User: The target is acylphosphatase from Thermodesulfobacteriota.

Target sequence: MKTVHIIVEGRVQGVFFRDYTQREAERLNLKGWVRNRPEGSVELVASGTVHQLDSLVEWLQTGSPRSVVTALQVEEILPTEKLPRFEIRYKA

Starting nanobody, numbered sequentially along the chain: EVQLVESGGGLVQAGGSLRLSCAASGSISNVYRTGWYRQAPGKQRVVVASIKSSGSTFYSNSVKGRFTISRDNAKNTVYLQMNSLKPEDTAVYYCWLIDKSGKFYWGQGTQVTVSS

In silico complex, binder last:
């Protein structure tokens, strides 16, 4: 089990990106969360096997149908919490 | 307004090299980020590489170590040096640019074909 923090840059807000990310993460049996950032990027944390996480990163290079992904920043982190599912979040 | 024109595509043997160029009609220094997409037949488009105005670069895992993105602000041109080419690199390569207002600009694409 491994946890990654990912920043997705590009045209990734207003294109259902978080919804498609949640669907893909659920298909891959990943746990974590996804949220929009104020500066226009999408931020996520995902926990799972190396194979599951590699599959998510592969999908993120394309993203949702109307998105334009221009960069990914992927960093392994220590788990901060255990989540039972992959959820969409808002952060203050 | 910025217009983008790609060049440098073509047919090359596996293991060979190509250098793609993307000439911009506007100033590259007003650019937030520029880079390359590719789309192979029957597949979805994917990001290949990008570079910020700061010089910070991104490479997809499939090209890291083989491809190098660079820019020349004096020539308003972005380059993609592609080394150690493989048949799976065969695709139409599109140059793109995001200006500091957030507007996207796209080139028409250039075909790269890598034969075994």
């Amino acid at each position: 089990m491994k946890t990654v923090h990912i920043i997705v840059e590009g045209r990734v807000q207003g294109v259902f990106f978080r919804d498609y990310t949640q669907r893909e993460a659920e298909r891959l049996n990943l746990k974590g969360w996804v949220r929009n950032r104020p500066e226009g990027s999408v931020e996520l944390v995902a926990s799972g096997t190396v194979h599951q996480l590699d599959s998510l990163v592969e999908w993120l290079q394309t993203g949702s149908p109307r998105s334009v992904v221009t960069a990914l920043q992927v960093e392994e982190i220590l788990p901060t919490e255990k989540l039972p599912r992959f959820e969409i979040r808002y952060k203050a | 307004e910025v217009q983008l024109v790609e060049s440098g595509g073509g047919l090359v043997q596996a293991g060979g090299s190509l250098r793609l160029s993307c000439a911009a009609s506007g100033s590259i220094s007003n650019v937030y980020r520029t880079g390359w997409y590719r789309q192979a037949p029957g597949k979805q488009r994917v990001v290949v590489a990008s570079i910020k105005s700061s010089g910070s670069t991104f490479y997809s895992n499939s090209v890291k170590g083989r491809f190098t993105i660079s820019r020349d602000n004096a020539k308003n041109t972005v380059y993609l040096q592609m080394n150690s080419l493989k048949p799976e690199d065969t695709a139409v390569y599109y140059c793109w640019l995001i200006d500091k207002s957030g507007k996207f600009y796209w080139g028409q694409g250039t075909q790269v074909t890598v034969s075994s």

Expert: All structures and outcomes here come from computational prediction, with nothing measured in an experiment.

User: What happens if the binder takes F to L at position 58 and F to S at position 104?

Expert: The variant ranks worse than its parent, the starting design. It gives up aromatic rings in CDR2 and CDR3, but neither design has a reliable placement on the target, so contacts cannot explain the drop.

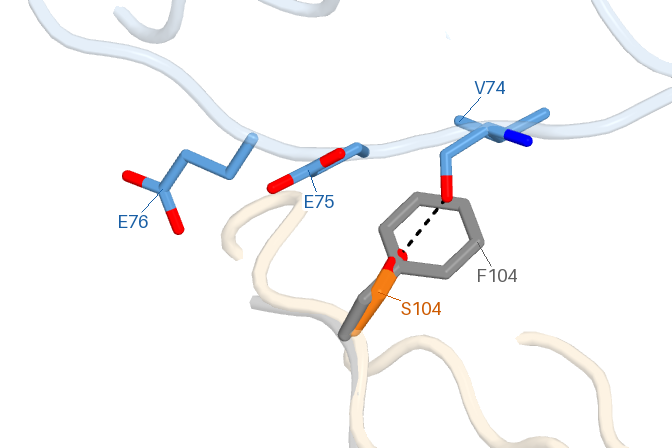
F to S at position 104 near target V74, E75 and E76, with the parent laid onto the new pose, the old side chain gray, the new one orange and target residues blue. Each close-up shows one of several predicted models, with close polar atoms joined by dashes; the text goes by what most predictions agree on, which may be fewer bonds.

User: How about F to G at position 58 with W to A at position 96?

Expert: This also ranks worse. Two large aromatics, in CDR2 and CDR3 respectively, shrink to almost nothing. That removes potential packing surface, though the pose remains too uncertain to name any lost contact.

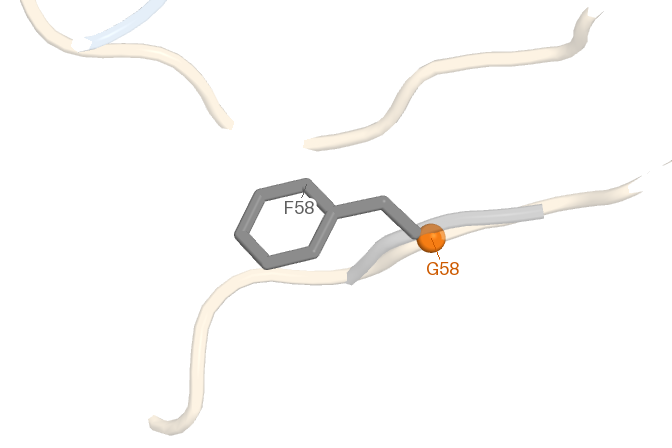
F to G at position 58, with the parent laid onto the new pose and no target residue near enough to draw.

User: And W to L at position 96 with F to W at position 104?

Expert: The pair ranks worse than the parent. CDR3 stays hydrophobic at both sites while its bulk shifts toward position 104, and no dependable pose emerges.

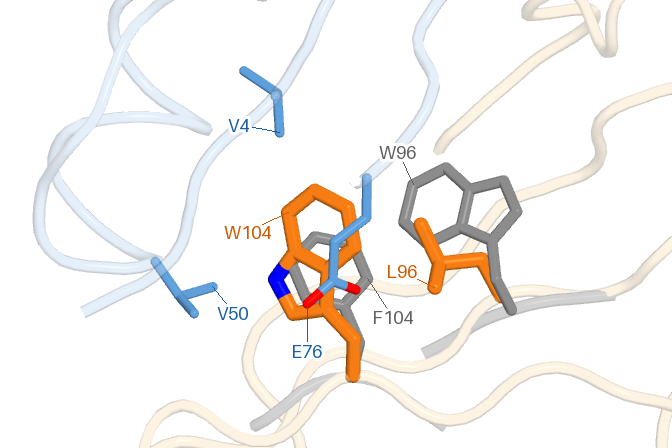
W to L at position 96 and F to W at position 104 near target V4, V50 and E76, with the parent overlaid on the new pose.

User: What about Y to L at position 32 and F to G at position 58?

Expert: Again the ranking is worse. CDR1 trades a phenol for an aliphatic group and CDR2 loses a ring, but where either sits against the target is unresolved.

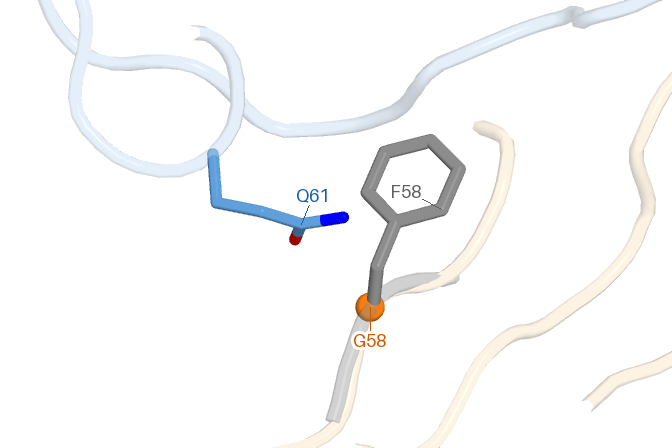
F to G at position 58 near target Q61, with the parent overlaid on the new pose.

User: What does Y to W at position 32 do alongside F to R at position 104?

Expert: It ranks worse, so the starting design remains the parent. A larger ring in CDR1 and a positive charge in CDR3 yield no trustworthy contacts to interpret.

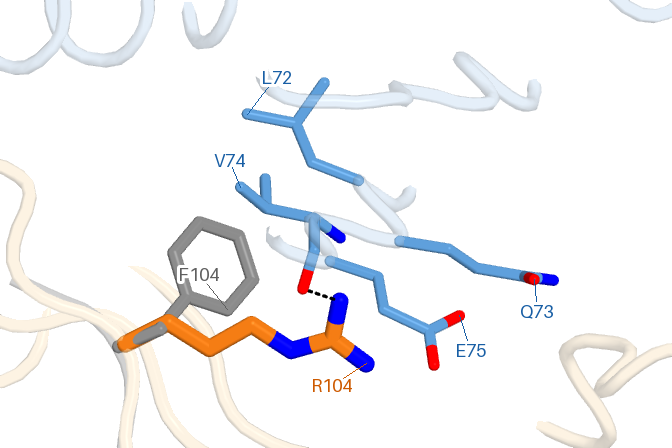
F to R at position 104 near target L72, Q73, V74 and E75, with the parent overlaid on the new pose.

User: How about F to W at position 58 with F to V at position 104?

Expert: This ranks far better and becomes the parent. The nanobody now has a well-defined predicted pose. Its W58 lies against target A71 and L72 and hydrogen bonds to the L72 backbone, while its V104 rests against target R11 and V68.

Tryptophan has a ring NH that phenylalanine lacks, which plausibly suits an exposed strand backbone. The compact valine may fit its patch better than a ring does. Because the mutations arrive together, neither can take sole credit.

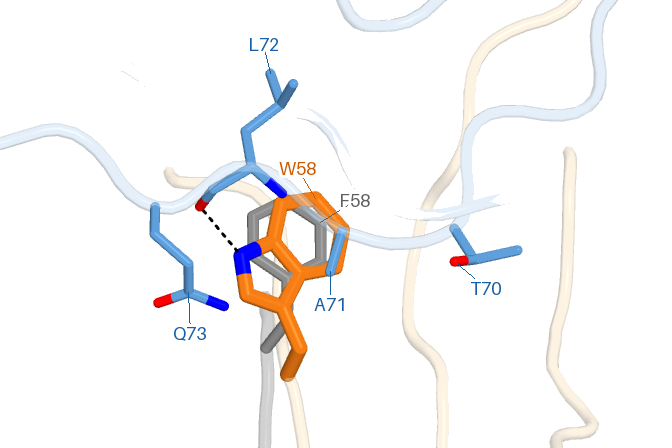
F to W at position 58 with target T70, A71, L72 and Q73.

User: What follows from R to Y at position 33 and S to G at position 50?

Expert: The variant ranks far worse, and its placement becomes uncertain. In the parent, R33 of CDR1 forms a salt bridge with target E9 and both packs against and hydrogen bonds to target T70. S50 of CDR2 hydrogen bonds to that threonine's backbone. Tyrosine lacks the charge and glycine the hydroxyl, so lost polar anchoring is a likely cause.

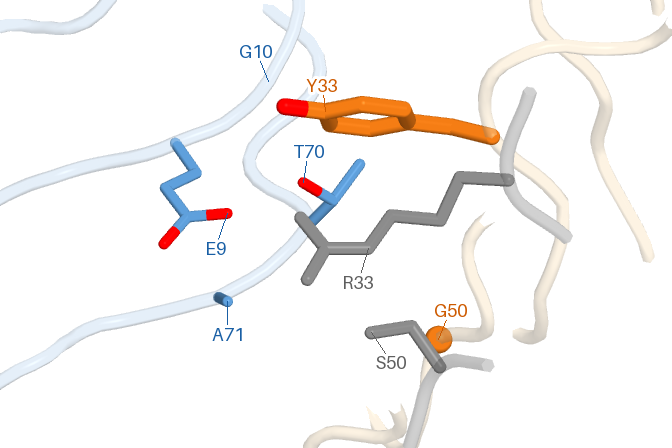
R to Y at position 33 and S to G at position 50 with target E9, G10, T70 and A71.

User: And S to N at position 50 with G to E at position 102?

Expert: That ranks far worse, without a reliable pose. The parent's S50 bonds to the target T70 backbone, and its G102, in CDR3, makes a backbone hydrogen bond to target R11. Glutamate might seem a natural partner for arginine, but it could disturb the loop's shape, or asparagine could be too long for serine's place.

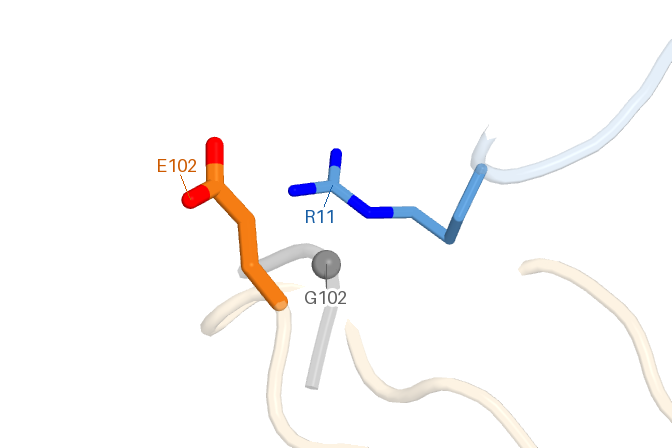
G to E at position 102 near target R11, with the variant laid onto the parent's pose.

User: What about S to F at position 50 and W to L at position 58?

Expert: The result is a far worse ranking and an unresolved pose. Neither new side chain can make the parent's hydrogen bonds to the backbone of target T70 and L72. Phenylalanine may also crowd the strand.

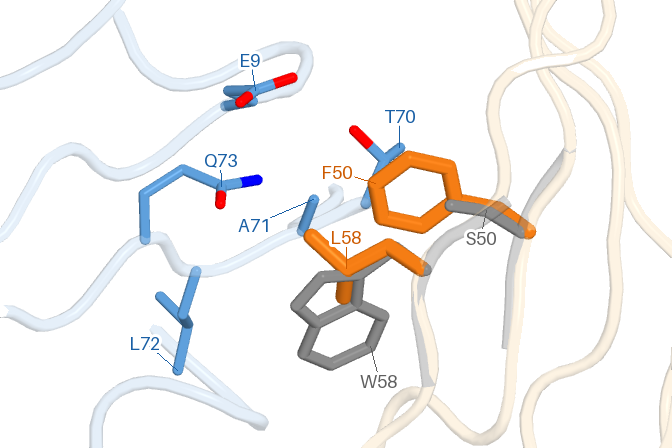
S to F at position 50 and W to L at position 58, laid onto the parent's pose, with target E9, T70, A71, L72 and Q73.

User: How does W to R at position 58 fare with G to D at position 102?

Expert: It ranks far worse, and no clear placement survives. Flexible, charged arginine probably replaces the indole poorly against target A71 and L72. Aspartate may also upset the loop backbone that bonds to target R11.

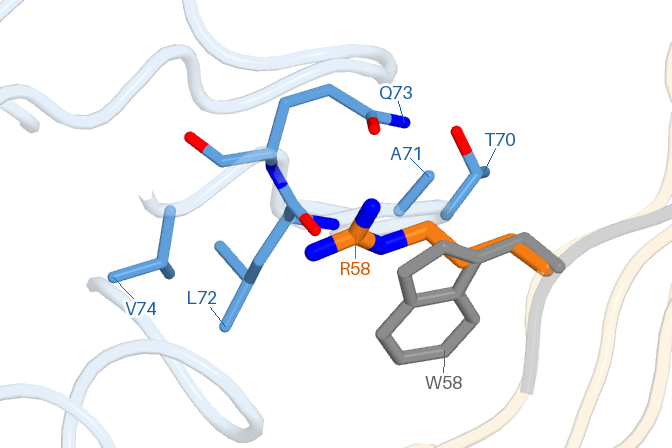
W to R at position 58, laid onto the parent's pose, with target T70, A71, L72, Q73 and V74.

User: What happens with R to F at position 33 and G to L at position 102?

Expert: This variant ranks far worse and docks differently. Binder F33 lies against target Q61, V69, T70, A71 and L72, and binder L102 meets target L53 and V57. The salt bridge to target E9 and the backbone bond to target R11 are gone, and the new packing apparently fails to compensate.

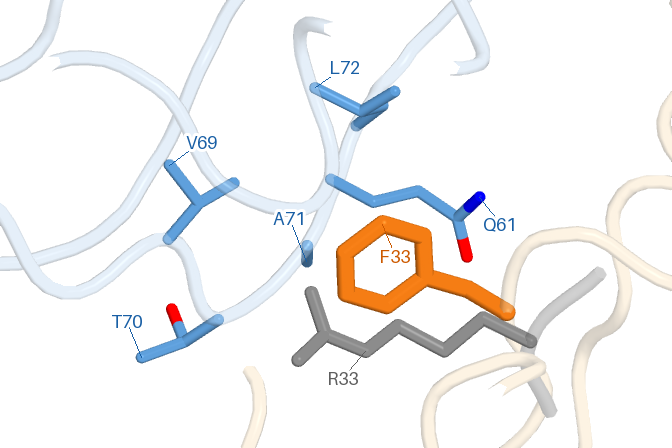
R to F at position 33 with target Q61, V69, T70, A71 and L72, the parent overlaid on the new pose.

User: And W to F at position 58 with I to L at position 98?

Expert: Together they rank far worse. Binder F58 still packs against target A71 and L72 but cannot hydrogen bond to the L72 backbone. In CDR3, I98 only grazes target R11, V68 and T70, whereas L98 sits against target G10. The missing bond is a plausible cause, though this pair alone cannot separate the mutations.

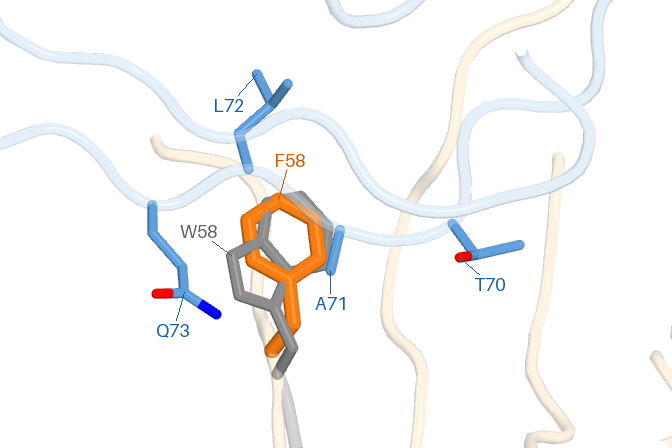
W to F at position 58 with target T70, A71, L72 and Q73.

User: What about N to S at position 30 with I to L at position 98?

Expert: It ranks better, and both mutations carry forward. Position 30, in CDR1, has no consistent target contact before or after. At position 98, light contact with target R11, V68 and T70 becomes light contact with G10 and T70, which hardly explains the gain. Since leucine is tolerated here, the previous variant's drop probably comes from losing binder W58.

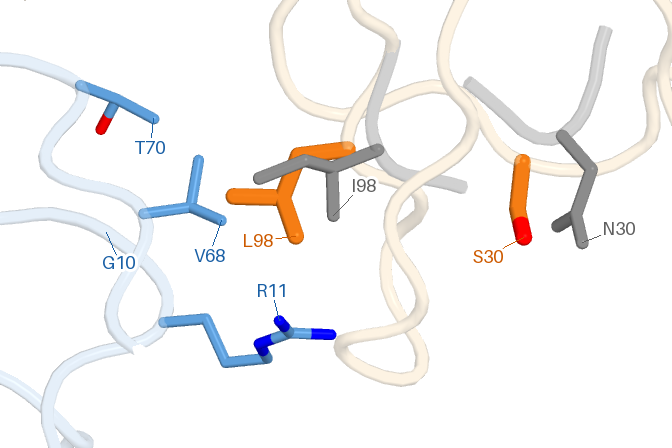
N to S at position 30 and I to L at position 98 with target G10, R11, V68 and T70.

User: How about Y to K at position 32 and G to N at position 102?

Expert: This ranks better and is the new parent. Binder Y32 brushes target E9, while K32 has no lasting contact, so there is no sign of a new salt bridge. Position 102, by now only skimming target R11, does the same as asparagine. Binder R33 even loses its hydrogen bond to target T70, leaving the improvement unexplained by contacts.

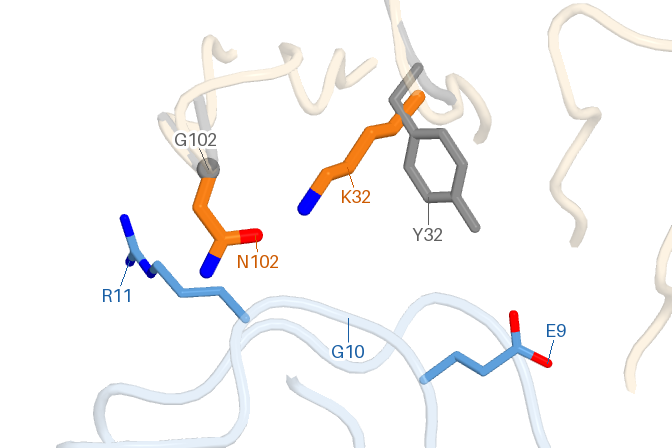
Y to K at position 32 and G to N at position 102 with target E9, G10 and R11.

User: What comes of R to Q at position 33 with W to Y at position 58?

Expert: The variant ranks worse. Binder Q33 packs against and hydrogen bonds to target T70 but gives up the salt bridge with target E9, which binder K52 takes over. Binder Y58 still covers target A71 and L72, without the backbone bond. The substitute polar contacts seem not to repay these losses.

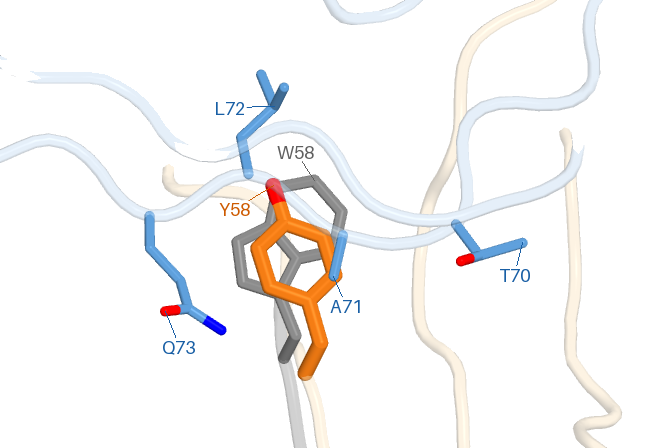
W to Y at position 58 with target T70, A71, L72 and Q73.

User: And K to P at position 52 with V to G at position 104?

Expert: That ranks far worse, in a changed pose. In CDR2, K52 lightly touches target E9, whereas P52 rests on target T70. Binder G104 loses valine's packing against target R11 and V68. Proline may distort one loop, and glycine may leave a gap beneath the other.

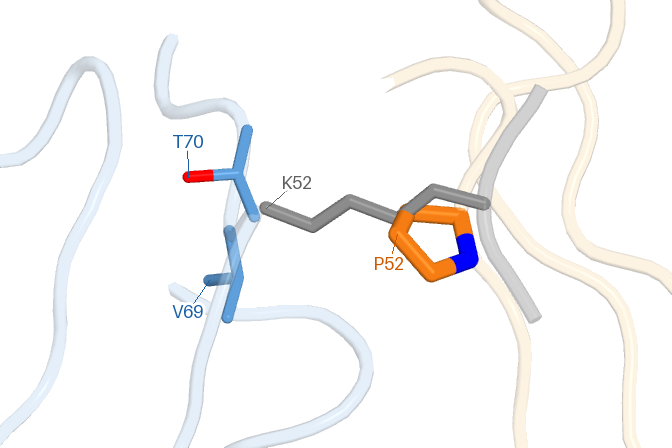
K to P at position 52 with target V69 and T70, the parent overlaid on the new pose.

User: What about W to L at position 96 and V to L at position 104?

Expert: The ranking is far worse. Binder W96 packs against target T70, which L96 scarcely reaches, while L104 keeps valine's partners, target R11 and V68. The drop comes even though binder R33 regains its bond to target T70 and binder K52 pairs with target E9. Lost tryptophan packing may be responsible, although leucine could also fit poorly at 104.

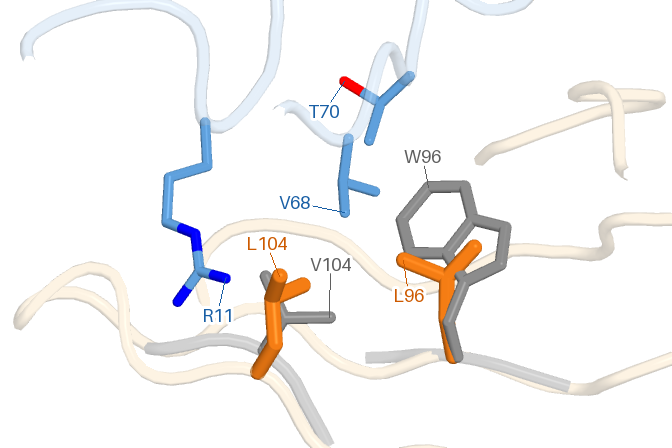
W to L at position 96 and V to L at position 104 with target R11, V68 and T70.

User: How does S to Y at position 50 do with L to T at position 98?

Expert: It ranks far worse, with no dependable pose. Tyrosine is probably too bulky where serine bonds to the target T70 backbone, and threonine puts a polar group where leucine grazes target G10 and T70.

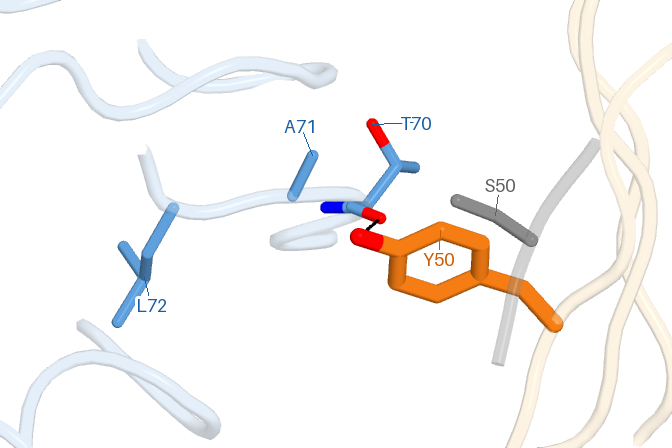
S to Y at position 50 with target T70, A71 and L72.

User: Which design ranks best overall?

Expert: The one carrying S30, K32, W58, L98, N102 and V104, which ranks far better than the start and has a confidently predicted interface.

Its sequence: EVQLVESGGGLVQAGGSLRLSCAASGSISSVKRTGWYRQAPGKQRVVVASIKSSGSTWYSNSVKGRFTISRDNAKNTVYLQMNSLKPEDTAVYYCWLLDKSNKVYWGQGTQVTVSS

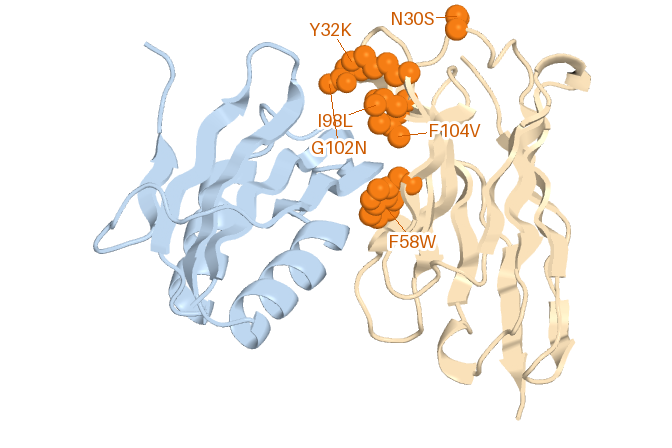
The whole final complex, with the target pale blue, the binder pale orange and side chains that differ from the start as orange spheres.

User: What does this target want from a binder?

Expert: The predictions favor covering the target strand from V68 to L72 with close packing and hydrogen bonds to its backbone. On the binder, that means tryptophan at 58 for target A71 and L72, a small hydroxyl at 50 and a broad aromatic at 96 for target T70, arginine at 33 for target E9, and a compact hydrophobe such as valine at 104 for target R11 and V68.

The framework also contributes, though no variant tests it. Binder Y37 and W106 cover target V68, with Y37 bonding to the target V69 backbone. Binder Q44 through V47 lie along target Q61 and T62, and binder R45 reaches the backbone of target P65 and S67.

Bearing in mind that all mutations come in pairs, the predictions disfavor replacing W58, even with another aromatic, removing the charge at 33, enlarging or deleting the side chain at 50, shrinking W96, and putting proline at 52 or acidic residues at 102.